Researcher: The target is a putative ArsR family transcriptional regulator from Planctomycetota.

Target sequence: MTSKLDPKVRARCESRAQVIKALAHPSRLVIVEELGRAGEKCVCELADLLGLDMSTTSRHLSQMKEAGILQDEKRGQMTFYRLRAPCILQFLDCIDGVIQQGLESRLKLLR

Starting binder: SDDEIEEQIELIELFIEALEDSQDEFQEEWRTADDFNPEEYEQIDDEFDEMISQLKEALAALQS

Structure prediction before any mutation:
């Protein structure tokens, strides 16, 4: 069935799924939120924020860059990361809104 | 609207599935890791559990 979709529609859906999969990790969501707040951070700053070692953090950043979420810039011996498309923050706001709407509905039922 | 609620349900279902797949991969990586840190593992695994639980509760509320 999916093979009969318009190729452009299929490519867009596959790209959306790839981005969603790349974000579906608590550490990665923190990275996105912090880069949205600060503009950019180096690997060591993000590792300190997450409480993770450098290799784990670097792997997250590399996979998020590969998925098109982040971009990097090498400055001397340091690599800095920033959001490639700040609109990703709107996706997170949407998720947060759904969670809050569900909580409000449950509170109404409990009253 | 009903269309907006249905789209929210589909988005949340997709994200929950992605989180569960990521958690399974995370657990497998740590089960086979040479340099295991149990505090780091427990912290991240708990964060997965909490996020998945919150989303499942929100999903149940939208579907009731």
């Amino acid at each position: 069935m999916t093979s009969k979709l318009d190729p452009k529609v299929r490519a867009r859906c596959e790209s959306r799924a790839q981005v969603i999969k790349a974000l579906a990790h608590p550490s990665r969501l923190v990275i996105v939120e912090e880069l949205g707040r600060a503009g950019e951070k180096c690997v060591c700053e993000l590792a300190d924020l997450l409480g993770l070692d450098m290799s784990t953090t670097s792997r997250h950043l590399s996979q998020m860059k590969e998925a098109g979420i982040l971009q990097d810039e090498k400055r001397g011996q340091m690599t800095f990361y920033r959001l490639r498309a700040p609109c990703i923050l709107q996706f997170l706001d949407c998720i947060d809104g759904v969670i809050q709407q569900g909580l409000e509905s449950r509170l109404k039922l409990l009253r | 609207s009903d269309d907006e609620i249905e789209e929210q349900i589909e988005l949340i279902e997709l994200f929950i599935e992605a989180l569960e797949d990521s958690q399974d991969e995370f657990q497998e990586e740590w089960r086979t890791a040479d340099d295991f840190n149990p505090e780091e593992y427990e912290q991240i695994d708990d964060e997965f559990d909490e996020m998945i639980s919150q989303l499942k509760e929100a999903l149940a509320a939208l579907q009731s």

Modeller: All structures and binding outcomes here are computed, not measured.

Researcher: What does F48L+E57A do to the binder?

Modeller: It is predicted to weaken binding. In the second helix, F48 rests against target H25 and P26, and E57 forms a salt bridge with target R106. The variant has no reliable pose to explain the loss, and the start remains the baseline.

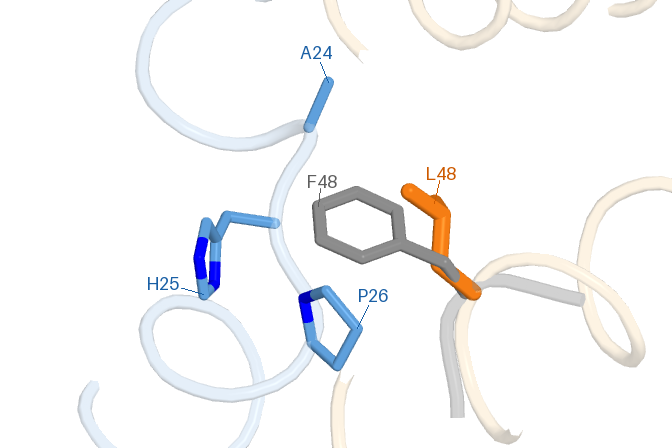
F48L, overlaid on the earlier pose near target A24, H25 and P26, with the old side chain gray, the new orange and target residues blue. Here and below, any dashes link polar atoms that lie close in one sampled model; the description keeps to bonds found in a majority of the models.

Researcher: And S22N+E25D+I44E+E57A?

Modeller: This design is predicted to strengthen binding greatly and becomes the baseline. In the first helix, N22 keeps serine's hydrogen bond to the target's A24 backbone and adds bonds to K21, while D25 gains a salt bridge with that lysine. E44 retains isoleucine's contact with target L52 and adds hydrogen bonds to S27 and H60. These polar contacts probably outweigh the R106 bridge that A57 gives up.

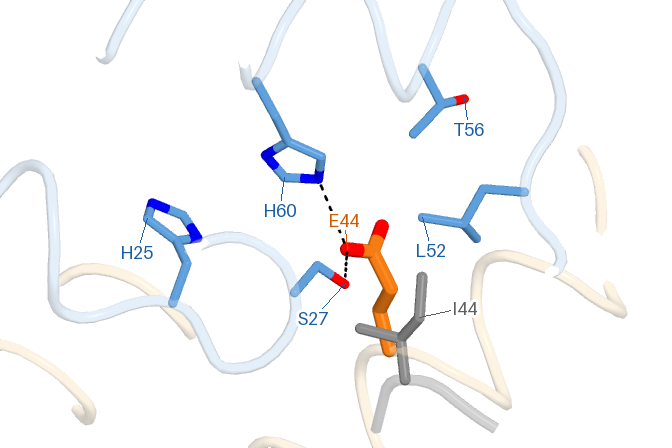
I44E beside target H25, S27, L52, T56 and H60.

Researcher: What about Q8A+E29L+E40D+E47N?

Modeller: It is predicted to be very harmful, so the baseline stands. Q8 lies against target V98, E47 against P26, and E40 hydrogen-bonds to D53 and T56. Leucine cannot maintain E29's salt bridge with target R59, a plausible cost, but the new pose is uncertain.

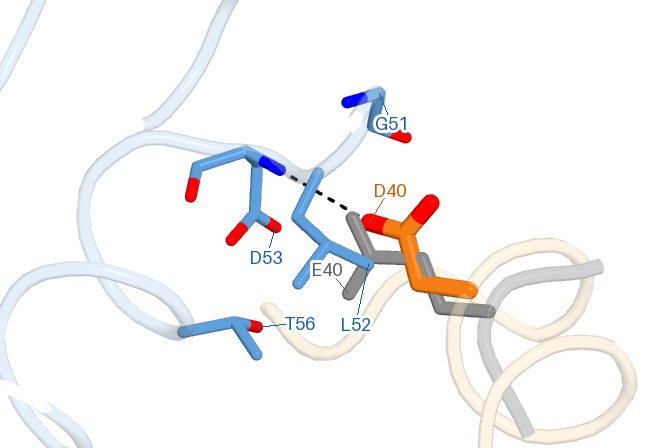
E40D near target G51, L52, D53 and T56.

Researcher: How does E40D+F48L fare?

Modeller: The pair is predicted to strengthen binding and is carried forward. The shorter D40 preserves hydrogen bonds to target T56 and the D53 backbone, and adds packing against T56. L48 covers target H25 and P26 as phenylalanine does. Both edits also appear in rejected designs, so their company seems to matter.

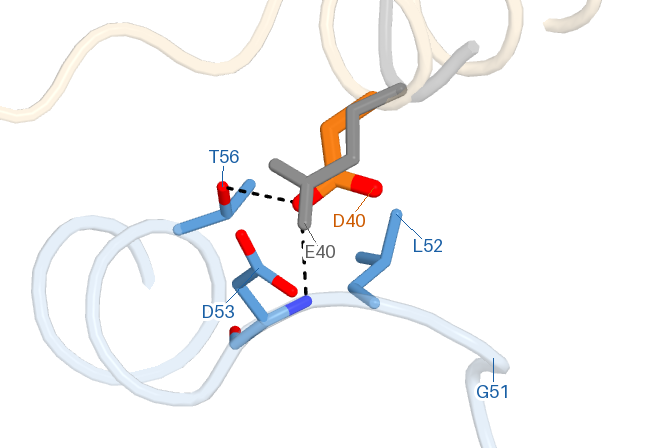
E40D with target G51, L52, D53 and T56.

Researcher: What happens with L19G+F26D?

Modeller: It is predicted to be helpful, giving a new baseline. In the first helix, glycine largely surrenders leucine's contact with target A24. D26 trades aromatic packing on target H25 and R28 for a hydrogen bond to H25. Binder F15 and A18 now reach target I20, so less bulk may let the helix settle differently.

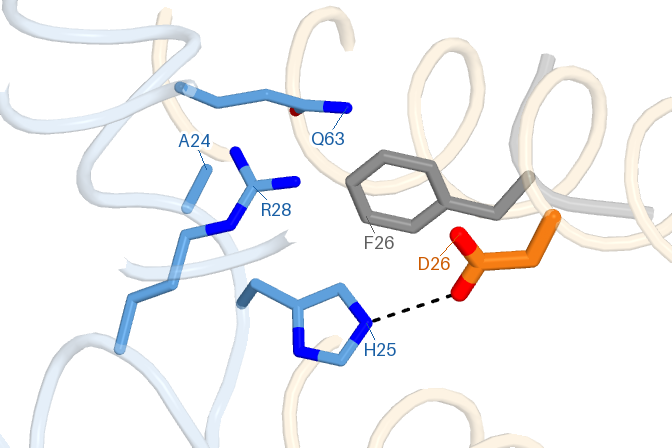
F26D near target A24, H25, R28 and Q63.

Researcher: And D35L+L48F?

Modeller: Predicted binding is about the same, and neither edit is kept. In the loop, D35's backbone hydrogen bond to target S55 disappears, and leucine only brushes R59. F48 meets the same target H25 and P26 as leucine, suggesting that either hydrophobic side chain can serve.

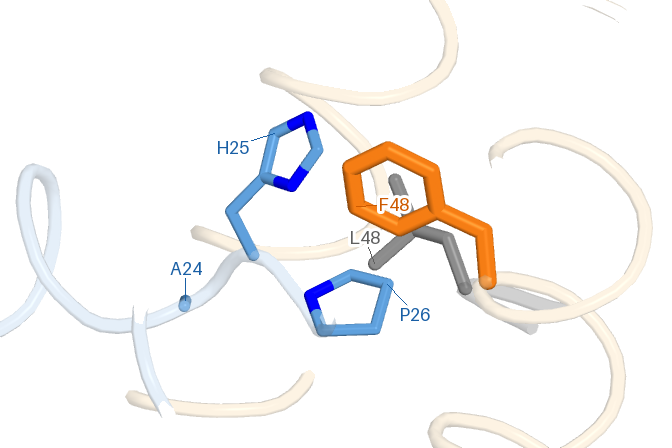
L48F beside target A24, H25 and P26.

Researcher: What about D25E+L48F?

Modeller: This is predicted to weaken binding sharply and is dropped. The longer E25 loses the salt bridge with target K21, and F48 retains H25 but not P26. Binder N22 and D26 also lose hydrogen bonds. Since L48F is tolerated alongside D35L, I suspect D25E, although it never appears alone.

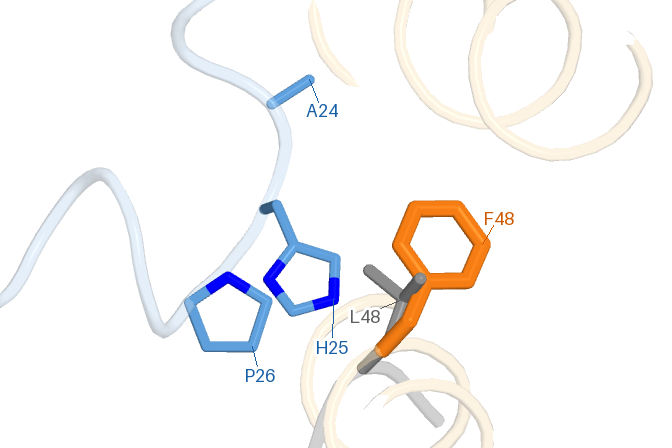
L48F with target A24, H25 and P26.

Researcher: How about L11S+N37S+D40V+A57Q?

Modeller: It is predicted to be very harmful, leaving the baseline unchanged. S11 loses leucine's hydrophobic contact with target F91 and I95, and S37 loses the loop's hydrogen bond to D53. V40 still touches target T56 but loses aspartate's hydrogen bonds, while Q57 only grazes R106, which alanine packs against. Several losses could contribute.

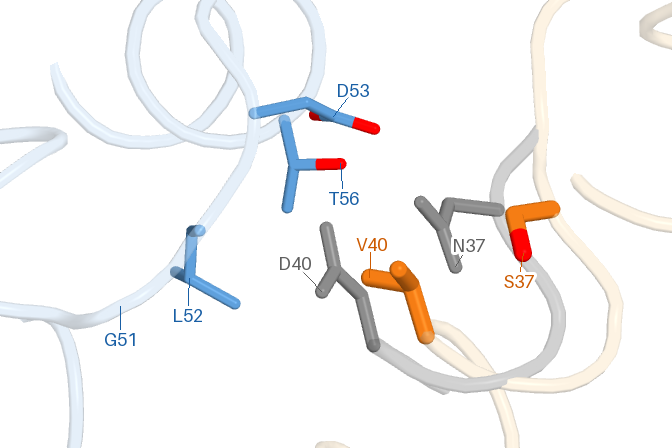
D40V and N37S near target G51, L52, D53 and T56.

Researcher: What does L14F+L55I do?

Modeller: Large predicted weakening rules it out. L14 lies against target I20, and L55 against I99. A bulkier ring or branching nearer the backbone might fit these hydrophobic spots poorly, but no dependable pose emerges to show it.

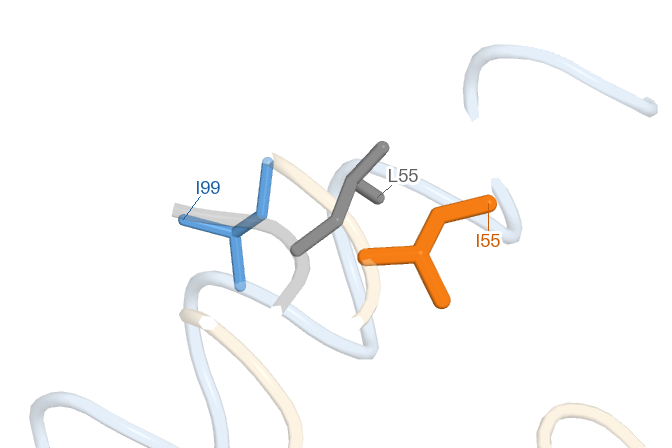
L55I beside target I99.

Researcher: And F36L+L62S?

Modeller: That is predicted to be very harmful and is discarded. The loop's F36 only skims target R59, and L62, near the binder's end, skims V98. Such light contacts don't explain the result, and the variant's placement is uncertain.

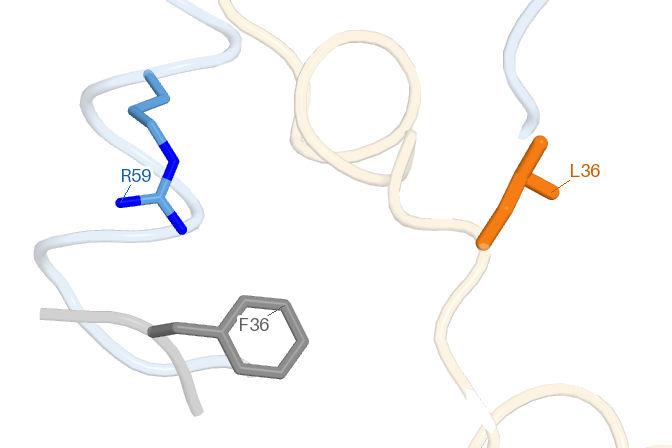
F36L, overlaid on the earlier pose near target R59.

Researcher: What about L14A+A61G?

Modeller: These edits are predicted to strengthen binding and join the baseline. A14 gives up most contact with target I20, while G61 lightly touches S105 and R106 as well as alanine's neighbour, G102. Binder A58 gains packing on target I99, G102 and L103, perhaps because smaller residues allow a closer approach.

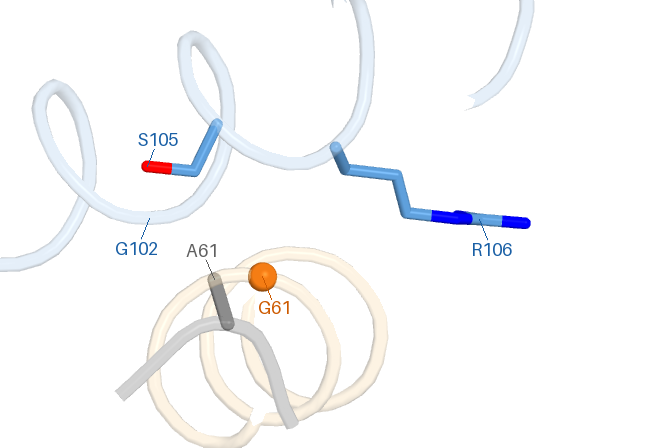
A61G near target G102, S105 and R106.

Researcher: How does E6Q+S53A compare?

Modeller: It is predicted to be harmless, with no gain, so the baseline stays. Neither helical position holds a lasting target contact before or after. Elsewhere, binder N22 gains a hydrogen bond to target R28, and D21 loses its salt bridge with K21.

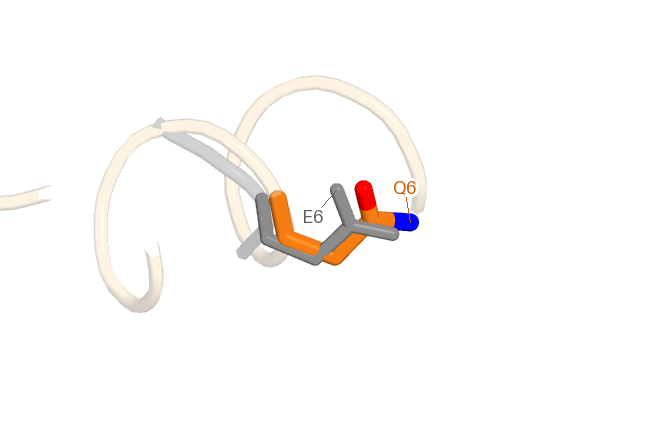
E6Q, with no target residue close enough to draw.

Researcher: And Q8M+D21W?

Modeller: Binding is predicted to weaken greatly, so we pass over it. Q8 rests on target V98, and D21 pairs with target K21. Tryptophan removes that charge and adds bulk. With no trustworthy pose, and that bridge apparently dispensable in the previous design, the cause is unclear.

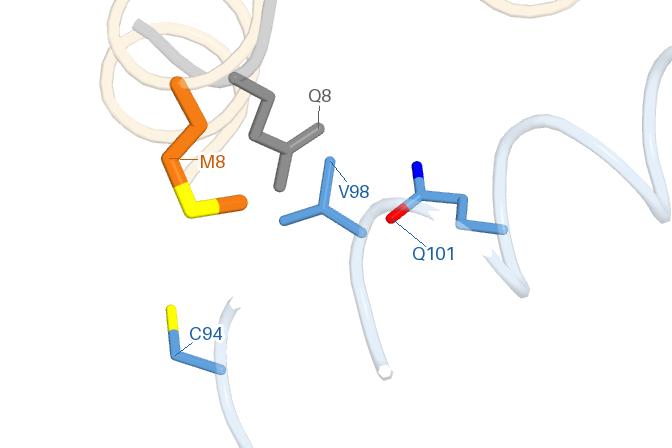
Q8M, overlaid on the earlier pose near target C94, V98 and Q101.

Researcher: What about Q8A+D35L?

Modeller: The pair is predicted to be very harmful and is not kept. A8 still touches target V98, while L35 loses faint contacts with S55 and R59. Binder D21, D26 and Q43 lose polar contacts, though D26 gains a bridge to target R59. D35L's earlier tolerance points tentatively to Q8A.

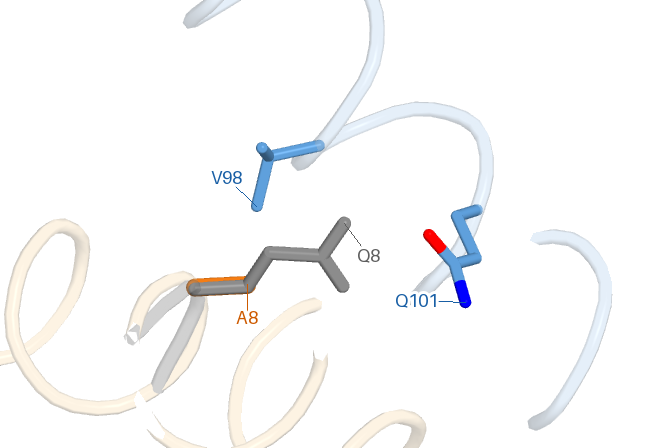
Q8A beside target V98 and Q101.

Researcher: And D35K+F36M?

Modeller: It is predicted to leave binding essentially unchanged, and the baseline holds. K35 loses aspartate's slight contacts with target S55 and R59, while M36 just reaches R59, which phenylalanine no longer does. These loop positions seem peripheral, even to a charge reversal.

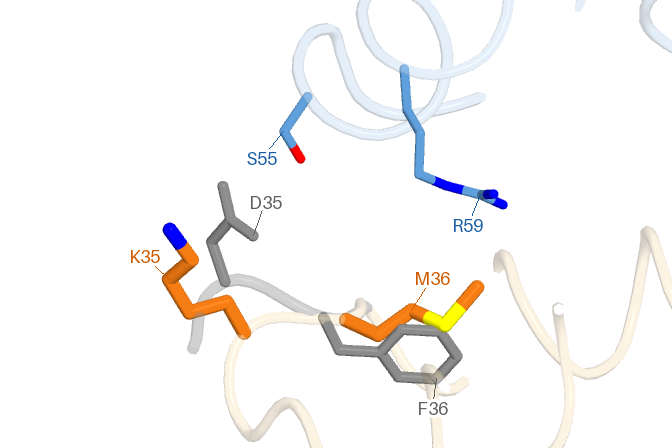
D35K and F36M near target S55 and R59.

Researcher: What does F15N+A18G+D40S+L55F do?

Modeller: It is predicted to weaken binding severely and is rejected. F15 sits among target I20, L23, A24, F91 and I95, a hydrophobic patch ill suited to asparagine. The other edits alter A18's packing on target I20 and K21, D40's bonds to D53 and T56, and L55's contact with I99. No credible pose separates their effects.

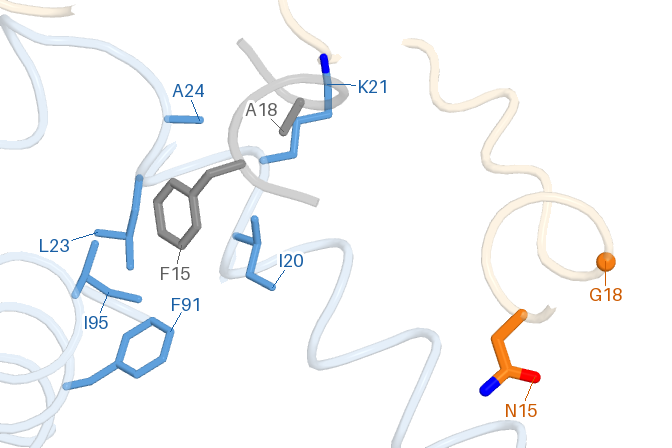
F15N and A18G, overlaid on the earlier pose near target I20, K21, L23, A24, F91 and I95.

Researcher: Which design is best overall?

Modeller: The baseline carrying L14A+L19G+S22N+E25D+F26D+E40D+I44E+F48L+E57A+A61G. It is predicted to bind far more strongly than the start, with a confidently modelled interface.

Final binder: SDDEIEEQIELIEAFIEAGEDNQDDDQEEWRTADDFNPEDYEQEDDELDEMISQLKAALAGLQS

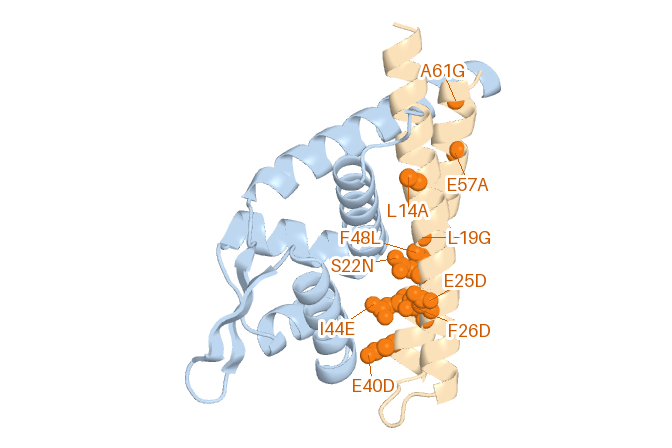
The final complex, with the target pale blue, the binder pale orange and side chains that differ from the start as orange spheres.

Researcher: What does this target want from a binder?

Modeller: The predictions favor hydrophobic L11 and F15 against the target patch around F91 and I95, leucine at 48 over H25 and P26, and L55 against I99. Around these, they favor polar partners: N22 and D25 for target K21, D26 for H25, E29 for R59, N37 and D40 for the D53 region, and E44 for S27 and H60. Small residues suit binder positions 14, 19 and 61.

They disfavor designs that replace Q8, lengthen D25, make 11 or 15 polar, add bulk at 14 or 21, or remove the acid at 29 or 40. Because edits come in groups, each single-position preference remains an inference.